An arginine near the start of the target chain stood out in this site, its backbone and long side chain lying beside a largely nonpolar surface of strand and helix. The target was acyl-coenzyme A thioesterase 13, and the binder was an antibody Fv with a heavy chain (HC) and a light chain (LC). Every structure and change in binding described here was computed, not measured.

Target sequence: MVRKVTLVSAAPGKVICEMKVEEQHTNKTGTLHGGMTATLVDVISSLALLCTERGTSGVSVDMNITYISPVKMGEDILITAHVLKEGRSISFASVDLTNKATGKLIAQGRHTKHMGNRPSEGNVKKSNNERPE

Starting design: VH: DVQLQESGPSLVKPSQTLSLTCSVTGDISRIPDLSWIRKFPGNRLEYMGYVMPGDFTNYNPSLKSRISITRDTSKNQYYLDLNSVTTEDTATYYCANFLMQYWGQGTLVTVSA VL: DIVLTQSPATLSVTPGNSVSLSCRASQSIESSLHWYQQKSHESPRLLIKFSSQRLSGIPSRFSGSGSGTDFTLSINSVETEDFGMYFCQQSFIGPPTFGGGTKLEIK

Modelled complex:
């Protein structure tokens, strides 16, 4: 309910979302809580990975977040996620949080994910080596 | 692979709340989020909204105060509540993942007195 | 909201012939346009994502093209299993929206 996020766009390997900072997102001083920033980095980078040809989000290996500037309750933020590289088993994504009105960088995240086995493309290679598709 | 299946009543009276469940089985790692879509008589599709990890939600503005989408990750279930229904809410309701690659079978809900 | 206009509403074709289905957006949606097939009594099936990226398991006779406002789904040498409804859907801005559909039927 109070965690509304608007999908602004989804393109190959890129997702932009928007969120208004509300009281439940903030610390005592009325600015976006660092834990909420970490959650946004995790979730929105995973959406960007879903927007790739592989189309899976994998599991986290490492997440690094640099907190740069505060953003206050009532302000809108843009969360822009990019897939930097989709390797065979490891993928790399970045996420920038910016103030929508000013363009100021709020936080910058990097997310390294293990993709696991490739998604089943009709289960041709794992459970039935001779099954087409 | 992953399976999605809708369940709930097939008949709801006007002014009541339509409540549906989507159950996810199989490789649930592919379904971190869930969307609800409905198809009206006459083949018009309408995106209703989604919920994703962290309980972030996005709802179609046309449904704003009437819709609630929630989840119970311990049961791998997702829920749609649509309040104050009218006969215009008669449709086949689907759950699907974010990019709508995986769809449930759909469930017809008729709103009739 | 982004309006997607699909044409024609109905397309009659003899199996073996090729067809093109059109989807036009009310404003540019770059390449964020997706194509679905829905046969009677089935759920929609995603064929093409992001204008031209065919999903694994979709026959190569299906292809998508276009960017900006004009998009095309092409079916080369239509097979009897291809008859049904085809919908486009955008993910570029605002709530995802769908086109009104094109019914592909046997001539």
């Amino acid at each position: 309910m109070v965690r509304k996020v608007t999908l602004v766009s989804a393109a190959p390997g890129k997702v932009i979302c928007e969120m208004k900072v509300e009281e439940q997102h903030t610390n005592k001083t009325g600015t976006l809580h660092g834990g909420m920033t970490a959650t946004l980095v995790d979730v929105i980078s995973s959406l960007a990975l879903l927007c790739t040809e592989r189309g899976t989000s994998g599991v986290s290996v490492d997440m690094n977040i640099t907190y740069i500037s505060p953003v206050k309750m009532g302000e809108d933020i843009l969360i822009t996620a990019h897939v930097l590289k989709e390797g065979r088993s490891i993928s790399f994504a970045s996420v920038d949080l910016t103030n929508k009105a000013t363009g100021k960088l709020i936080a910058q995240g990097r997310h390294t994910k293990h993709m696991g086995n490739r998604p089943s493309e009709g289960n041709v290679k794992k459970s039935n080596n001779e099954r087409p598709e | 692979d992953v399976q999605l299946q809708e369940s709930g009543p097939s008949l709801v009276k006007p002014s009541q709340t339509l409540s549906l469940t989507c159950s996810v089985t199989g490789d649930i790692s592919r379904i971190p989020d869930l969307s609800w879509i409905r198809k009206f008589p006459g083949n018009r599709l309408e995106y209703m909204g989604y919920v994703m990890p962290g309980d972030f939600t996005n709802y179609n503005p046309s449904l704003k105060s009437r819709i609630s989408i929630t989840r119970d990750t311990s049961k791998n279930q997702y829920y749609l509540d649509l309040n104050s229904v009218t006969t215009e809410d008669t449709a086949t309701y689907y759950c699907a993942n974010f990019l709508m690659q995986y769809w449930g079978q759909g469930t017809l809900v008729t709103v009739s007195a | 909201d982004i309006v997607l206009t699909q044409s024609p509403a109905t397309l009659s074709v003899t199996p073996g012939n090729s067809v093109s289905l059109s989807c036009r957006a009310s404003q540019s949606i770059e390449s964020s346009l997706h194509w679905y097939q829905q046969k009677s009594h089935e759920s929609p099936r995603l064929l093409i994502k992001f204008s031209s990226q065919r999903l694994s398991g979709i026959p190569s006779r299906f292809s998508g093209s276009g960017s900006g406002t004009d998009f095309t789904l092409s079916i080369n040498s239509v097979e009897t299993e291809d008859f049904g409804m085809y919908f486009c859907q955008q993910s570029f801005i605002g709530p995802p929206t769908f086109g009104g559909g094109t019914k592909l039927e046997i001539k």

Numbering runs sequentially along each chain, not by an antibody scheme. Binder residues are marked HC or LC, and unmarked residues belong to the target.

In the starting model, CDR-H2 paired its backbone with the arginine, R3, and with V5, while HC F56 reached across to the helix at M36, T39, L40 and V43. CDR-H3 covered L7, L47, L50 and C51, and the light chain met A10 to P12 and C51 to E53. Each trial made one or more swaps in the best design so far, called the reference.

## Trial 1: HC 56, LC 49 and LC 50

HC F to W at position 56, LC K to Y at position 49 and LC F to W at position 50 gave far weaker predicted binding than the reference. HC F56 had nestled between V5 and the helix, LC K49 had hydrogen-bonded to the backbone of T52 and E53, and LC F50 had covered A10, A11, P12 and C51. The variant could not be placed reliably, so its contacts were unknown. The bigger rings may have crowded the interface, but no single swap could be blamed.

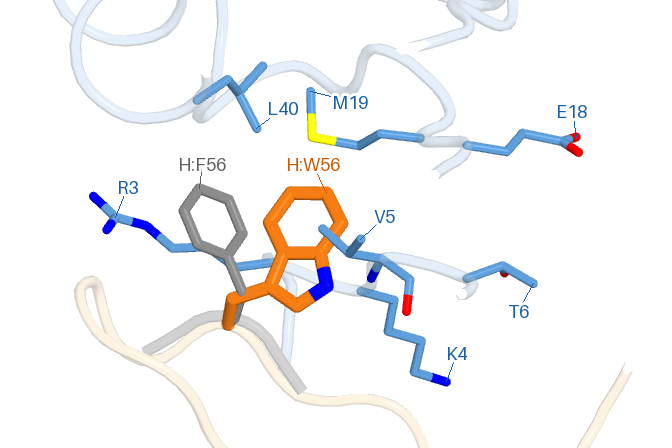
HC F to W at position 56, overlaid on the earlier design's pose near R3, V5 and L40, with the old side chain gray, the new one orange and target residues blue. Throughout, dashed lines are the polar contacts of just the one model drawn; the text goes by what most predictions agree on, which may be fewer bonds.

## Trial 2: LC 91

For the binder carrying LC S to N at position 91, predicted association was on par with the reference. Serine had hydrogen-bonded to the backbone of A10, whereas asparagine only grazed L7, S9 and A10, and LC F50 also slipped off A10. The contacts did not explain why these losses cost so little. The swap was not kept.

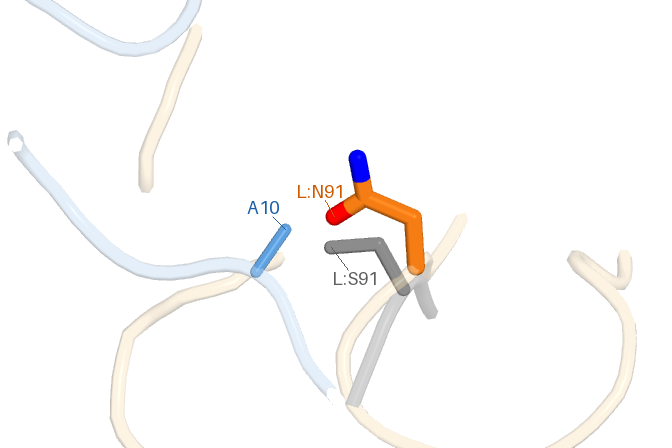
LC S to N at position 91, beside A10.

## Trial 3: HC 54

With HC G to W at position 54, predicted binding held steady. Glycine's backbone hydrogen bond to R3 gave way to a ring resting on T39, and HC M52 picked up V5. New packing may have offset the lost bond. Glycine stayed.

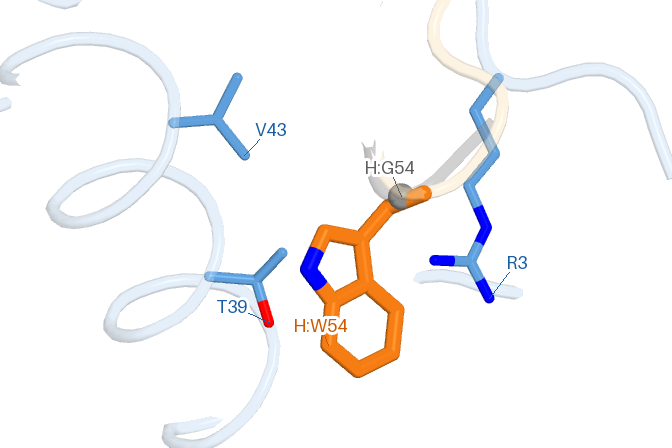
HC G to W at position 54, with R3, T39 and V43.

## Trial 4: HC 30

The takeaway for HC R to T at position 30 was essentially unchanged predicted binding. Arginine had only brushed P119, and threonine found no lasting partner, so there was probably little at stake. The reference stood.

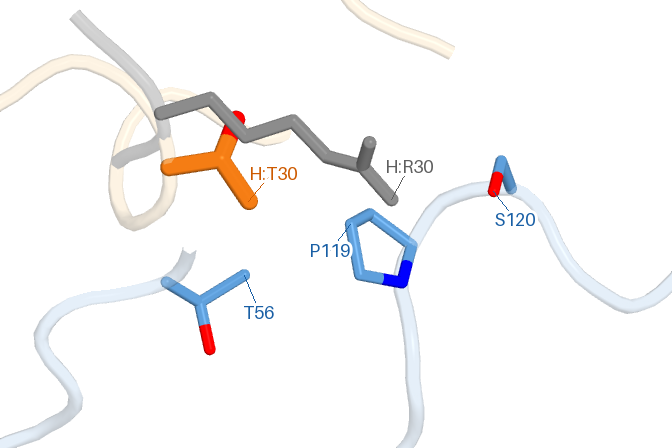
HC R to T at position 30, near T56, P119 and S120.

## Trial 5: LC 92 and LC 93

LC F to M at position 92 plus LC I to T at position 93 was computed to be equivalent to the reference. Before and after, LC 92 skimmed V8, S9 and A10, and LC 93 skimmed V8. Neither side chain appeared to contribute much, and neither swap was retained.

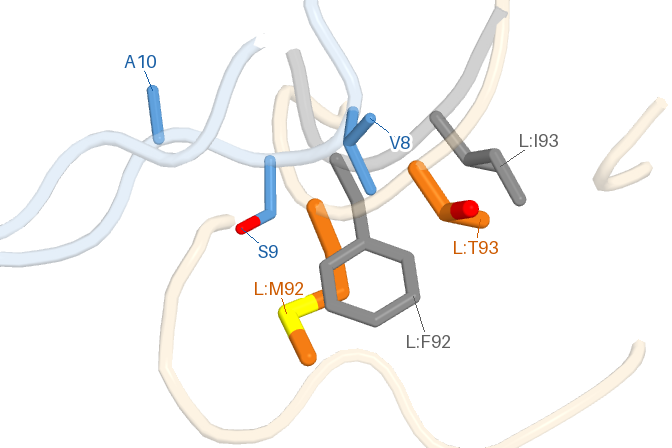
LC F to M at position 92 and I to T at position 93, alongside V8, S9 and A10.

## Trial 6: HC 32

For the binder carrying HC P to Y at position 32, predicted association was favored over the reference. Proline in this CDR-H1 position had reached only L50. Tyrosine lay against V43, S46, L50 and S57 and hydrogen-bonded to the backbone of V43. A long ring with a polar tip seemed well matched to this helix face, and the variant became the reference.

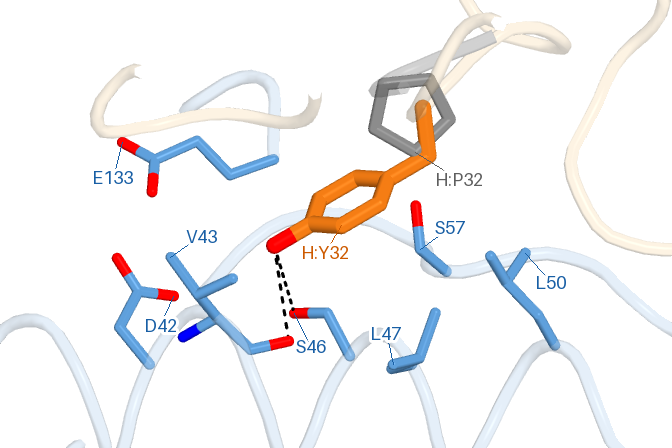
HC P to Y at position 32, with V43, S46, L47, L50 and S57.

## Trial 7: HC 52, LC 92 and LC 96

With HC M to F at position 52, LC F to A at position 92 and LC P to F at position 96, predicted binding improved. HC F52 kept methionine's partners, V43 and L47, and LC A92 remained peripheral. LC F96 reached L7, where proline had made no stable contact. Elsewhere, HC Y50 settled against L7, HC N58 against V5 and LC Q53 against E53.

Enclosing the nonpolar L7 with aromatic rings was a plausible source of the gain, though this trial could not separate the swaps. All three were carried forward.

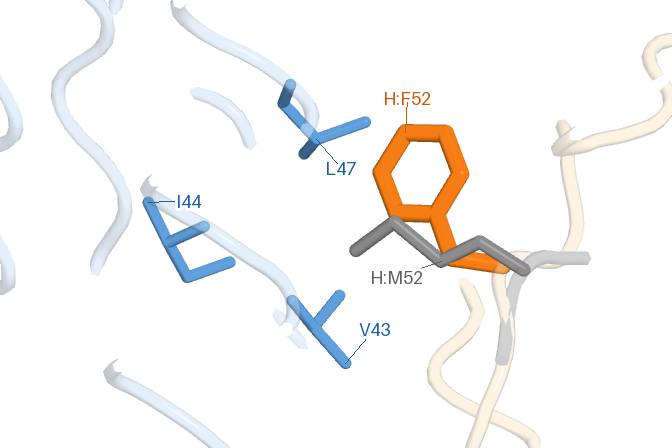
HC M to F at position 52, next to V43, I44 and L47.

## Trial 8: HC 54, HC 57 and LC 50

For HC G to S at position 54, HC T to D at position 57 and LC F to L at position 50, the takeaway was a sharp deterioration in predicted binding. HC S54 lost the hydrogen bond to R3. HC D57 formed a salt bridge with R3 in place of threonine's backbone pairing with R3 and V5 and its contact with V2. LC L50 kept P12 but let go of A11 and C51.

The binder shifted, parting HC Y32 from L50 and the V43 backbone, and HC Y50 from L7. New links from LC K49 to E121 and LC A92 to A10 apparently could not compensate. The set was dropped, with no single cause isolated.

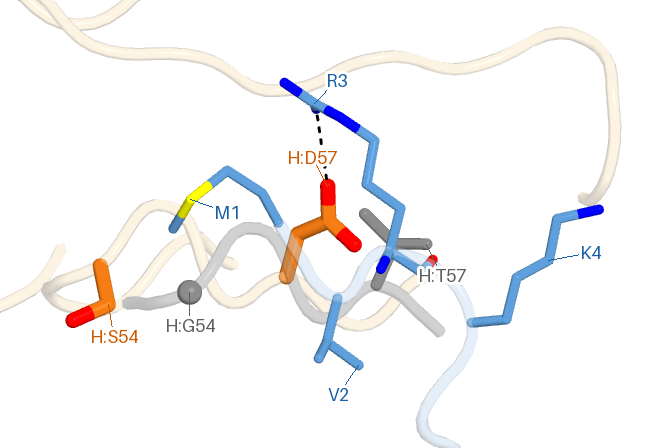
HC T to D at position 57 and G to S at position 54, near M1, V2, R3 and K4.

## Trial 9: HC 30 and LC 96

HC R to I at position 30 with LC F to S at position 96 was predicted to bind more weakly than the reference. Isoleucine, like arginine, only grazed P119, while serine gave up the ring's contact with L7. HC Y32 moved its hydrogen bond from V43 to S46, and LC Q53 left E53. Since HC 30 had tolerated threonine, uncovering L7 seemed the likelier cause. Neither swap was kept.

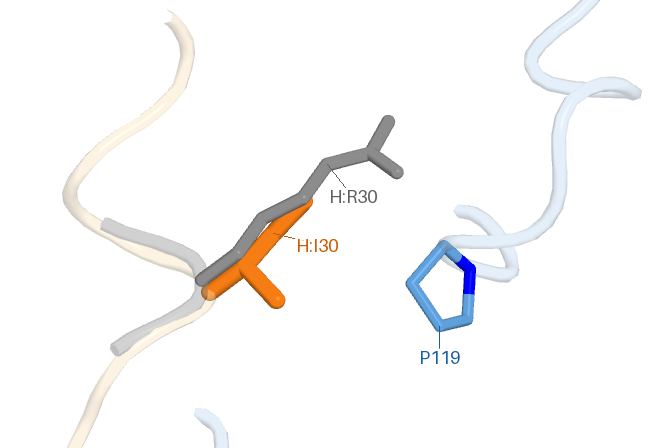
HC R to I at position 30, beside P119.

## Trial 10: LC 94

For the binder carrying LC G to T at position 94, modelled association was disfavored relative to the reference. Glycine had paired its backbone with V8, while threonine leaned on L7 instead. HC Y50 and HC N58 gained hydrogen bonds to V5 and T6, respectively, though HC N58 stopped packing against V5. Glycine's flexibility may have allowed a backbone pairing that a branched residue could not, and it stayed.

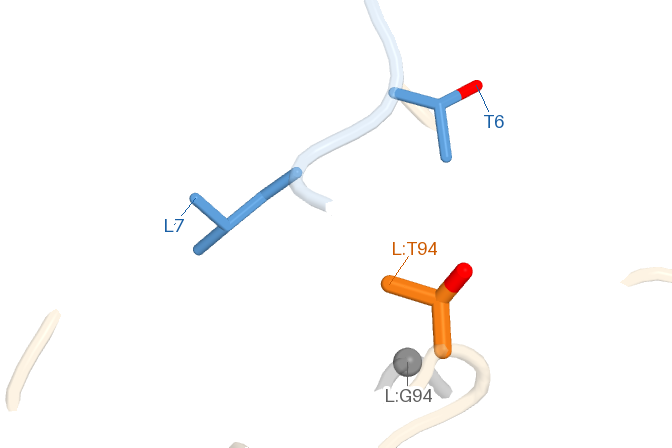
LC G to T at position 94, with T6 and L7.

## Trial 11: HC 33

With HC D to Y at position 33, predicted binding weakened. Aspartate had hardly reached L50, and tyrosine added contact with L47. However, HC Y50 and HC N58 rearranged as in the previous trial, and LC Q53 lost E53. The ring may have disturbed its neighbors more than it helped, and it was not kept.

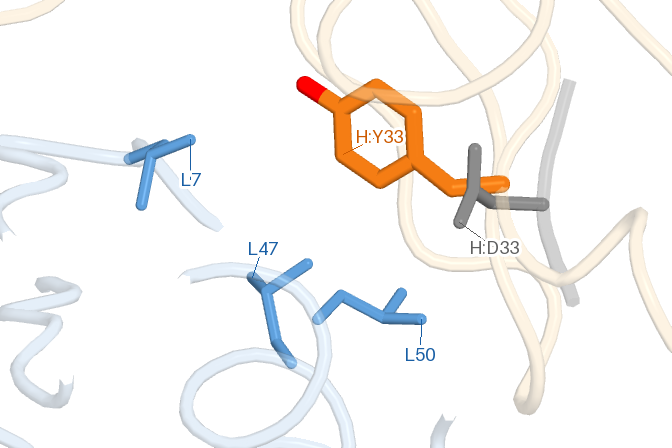
HC D to Y at position 33, among L7, L47 and L50.

## Trial 12: LC 96

The takeaway for LC F to Y at position 96 was that predicted binding deteriorated. Both rings rested on L7. HC Y32 switched its hydrogen bond from V43 to S46, and LC F50 gained A10. These contacts offered no clear explanation, although a hydroxyl could be costly to bury beside a leucine. Phenylalanine stayed.

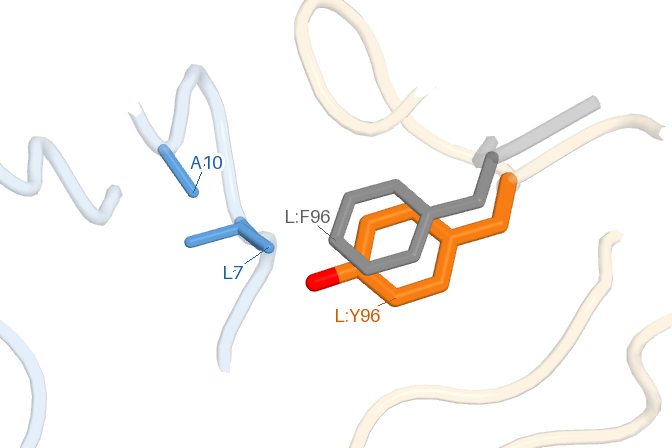
LC F to Y at position 96, near L7 and A10.

## Trial 13: LC 50, LC 91 and LC 96

Against the reference, LC F to Y at position 50, S to P at position 91 and F to Y at position 96 gave far weaker computed binding. Both tyrosines kept their predecessors' partners: A11, P12 and C51 for LC 50, and L7 for LC 96. Proline, which has neither a backbone NH nor a hydroxyl, lost serine's hydrogen bonds to A10. The binder moved, separating LC K49 from T52 and loosening its packing on E53.

LC Y96 had already been unfavorable alone, but the other swaps' shares were unresolved. All were discarded.

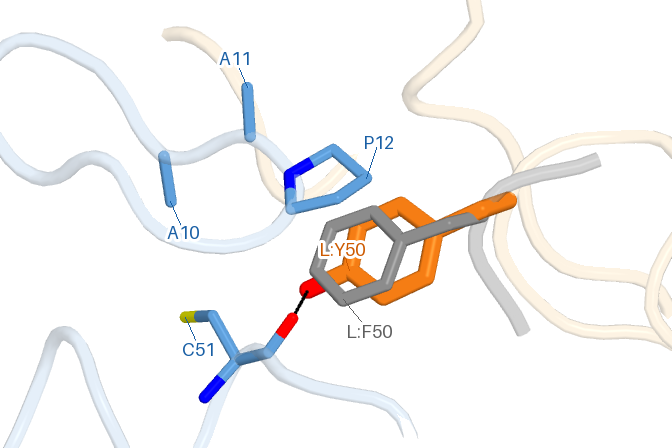
LC F to Y at position 50, with A10, A11, P12 and C51.

## Trial 14: LC 96

For the binder carrying LC F to R at position 96, predicted association was less favorable than for the reference. Arginine only brushed L7, which phenylalanine had covered. Together with the serine and tyrosine results, this suggested a preference for a large, wholly nonpolar side chain. The reference stood.

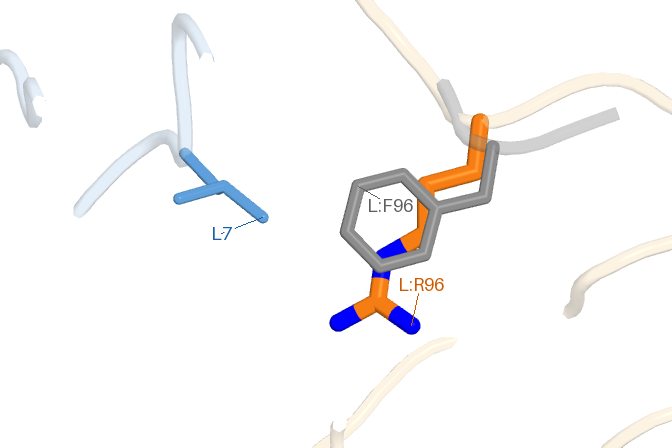
LC F to R at position 96, beside L7.

## Trial 15: HC 58

With HC N to S at position 58, modelled binding improved. Serine gave up asparagine's contact with T6, kept the packing and backbone hydrogen bond at V5, and added a hydrogen bond to the backbone of L7. HC Y32 also bonded to S46, and HC F98 reached A10. The short hydroxyl side chain probably fitted the strand's edge more closely than the amide had. This became the reference.

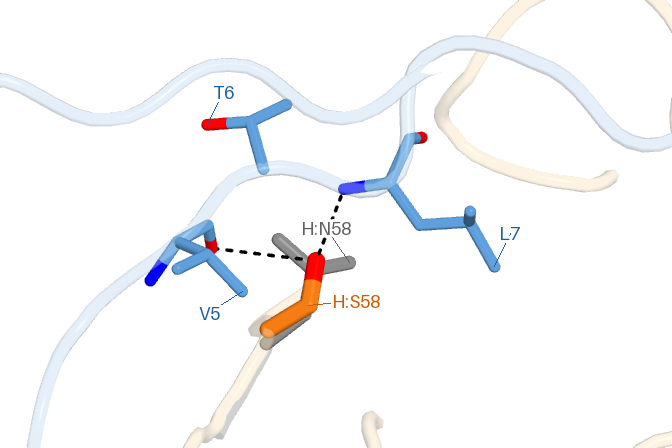
HC N to S at position 58, along V5, T6 and L7.

## Trial 16: HC 57 and LC 53

For HC T to V at position 57 with LC Q to W at position 53, the takeaway was improved predicted binding. Valine, shaped like threonine but nonpolar, preserved the backbone pairing with R3 and V5 and touched K4 as well as V2. Tryptophan spread over P12, T52 and E53, where glutamine had met only E53. HC Y32 lost its bond to S46. Either swap, or both, may have helped by extending the packing, and both were kept.

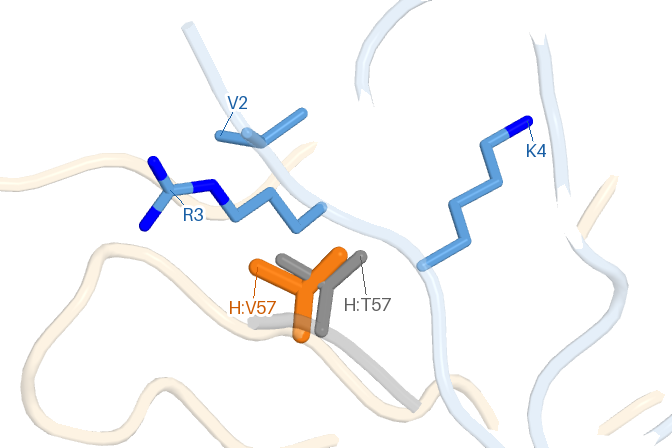
HC T to V at position 57, with V2, R3 and K4.

## Trial 17: LC 50

LC F to M at position 50 was predicted to be equivalent to the reference. Methionine lost A10 but still covered A11, P12 and C51, suggesting that a flexible nonpolar chain could stand in for the ring. Phenylalanine was retained.

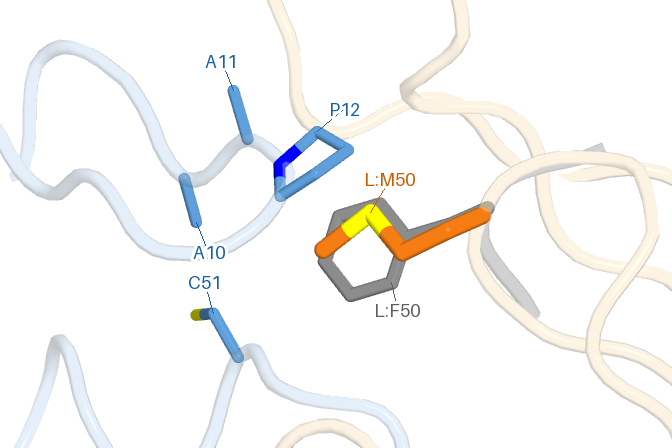
LC F to M at position 50, against A10, A11, P12 and C51.

## The final design and what the target favored

The best design came from trial 16 and was predicted to bind far better than the start. It carried HC Y32, HC F52, HC V57, HC S58, LC W53, LC A92 and LC F96.

Final design: VH: DVQLQESGPSLVKPSQTLSLTCSVTGDISRIYDLSWIRKFPGNRLEYMGYVFPGDFVSYNPSLKSRISITRDTSKNQYYLDLNSVTTEDTATYYCANFLMQYWGQGTLVTVSA VL: DIVLTQSPATLSVTPGNSVSLSCRASQSIESSLHWYQQKSHESPRLLIKFSSWRLSGIPSRFSGSGSGTDFTLSINSVETEDFGMYFCQQSAIGPFTFGGGTKLEIK

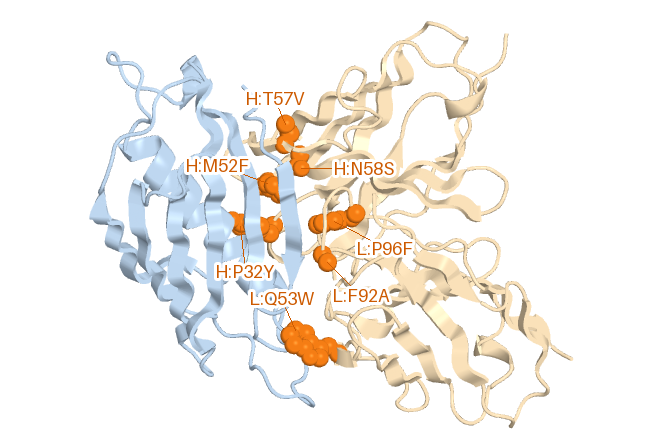
The whole final complex, with the target pale blue, the binder pale orange and side chains that differ from the start as orange spheres.

The predictions favored a binder that hydrogen-bonded along the target's backbone from R3 to A10. That meant a branched, nonpolar valine at HC 57, a small hydroxyl at HC 58 and glycine at LC 94. LC S32 and LC S91 held A10, though LC 91 tolerated asparagine.

They also favored aromatic cover for the neighboring nonpolar surface, most clearly tyrosine at HC 32 against the helix and phenylalanine at LC 96 against L7. HC Y50, HC F52, HC F56 and HC F98 completed that cover, although none was tested alone. Around P12 and C51 to E53, the favored arrangement had phenylalanine or methionine at LC 50, a broad ring at LC 53 and LC K49 bonding to the loop's backbone.

The predictions argued against polar or charged groups at LC 96, threonine at LC 94, a bulky ring at HC 33, and combinations that broke backbone pairing and shifted the binder. The swaps tried at HC 30, LC 92 and LC 93 showed no benefit of their own. An added contact tended to pay off when the existing ones largely survived it.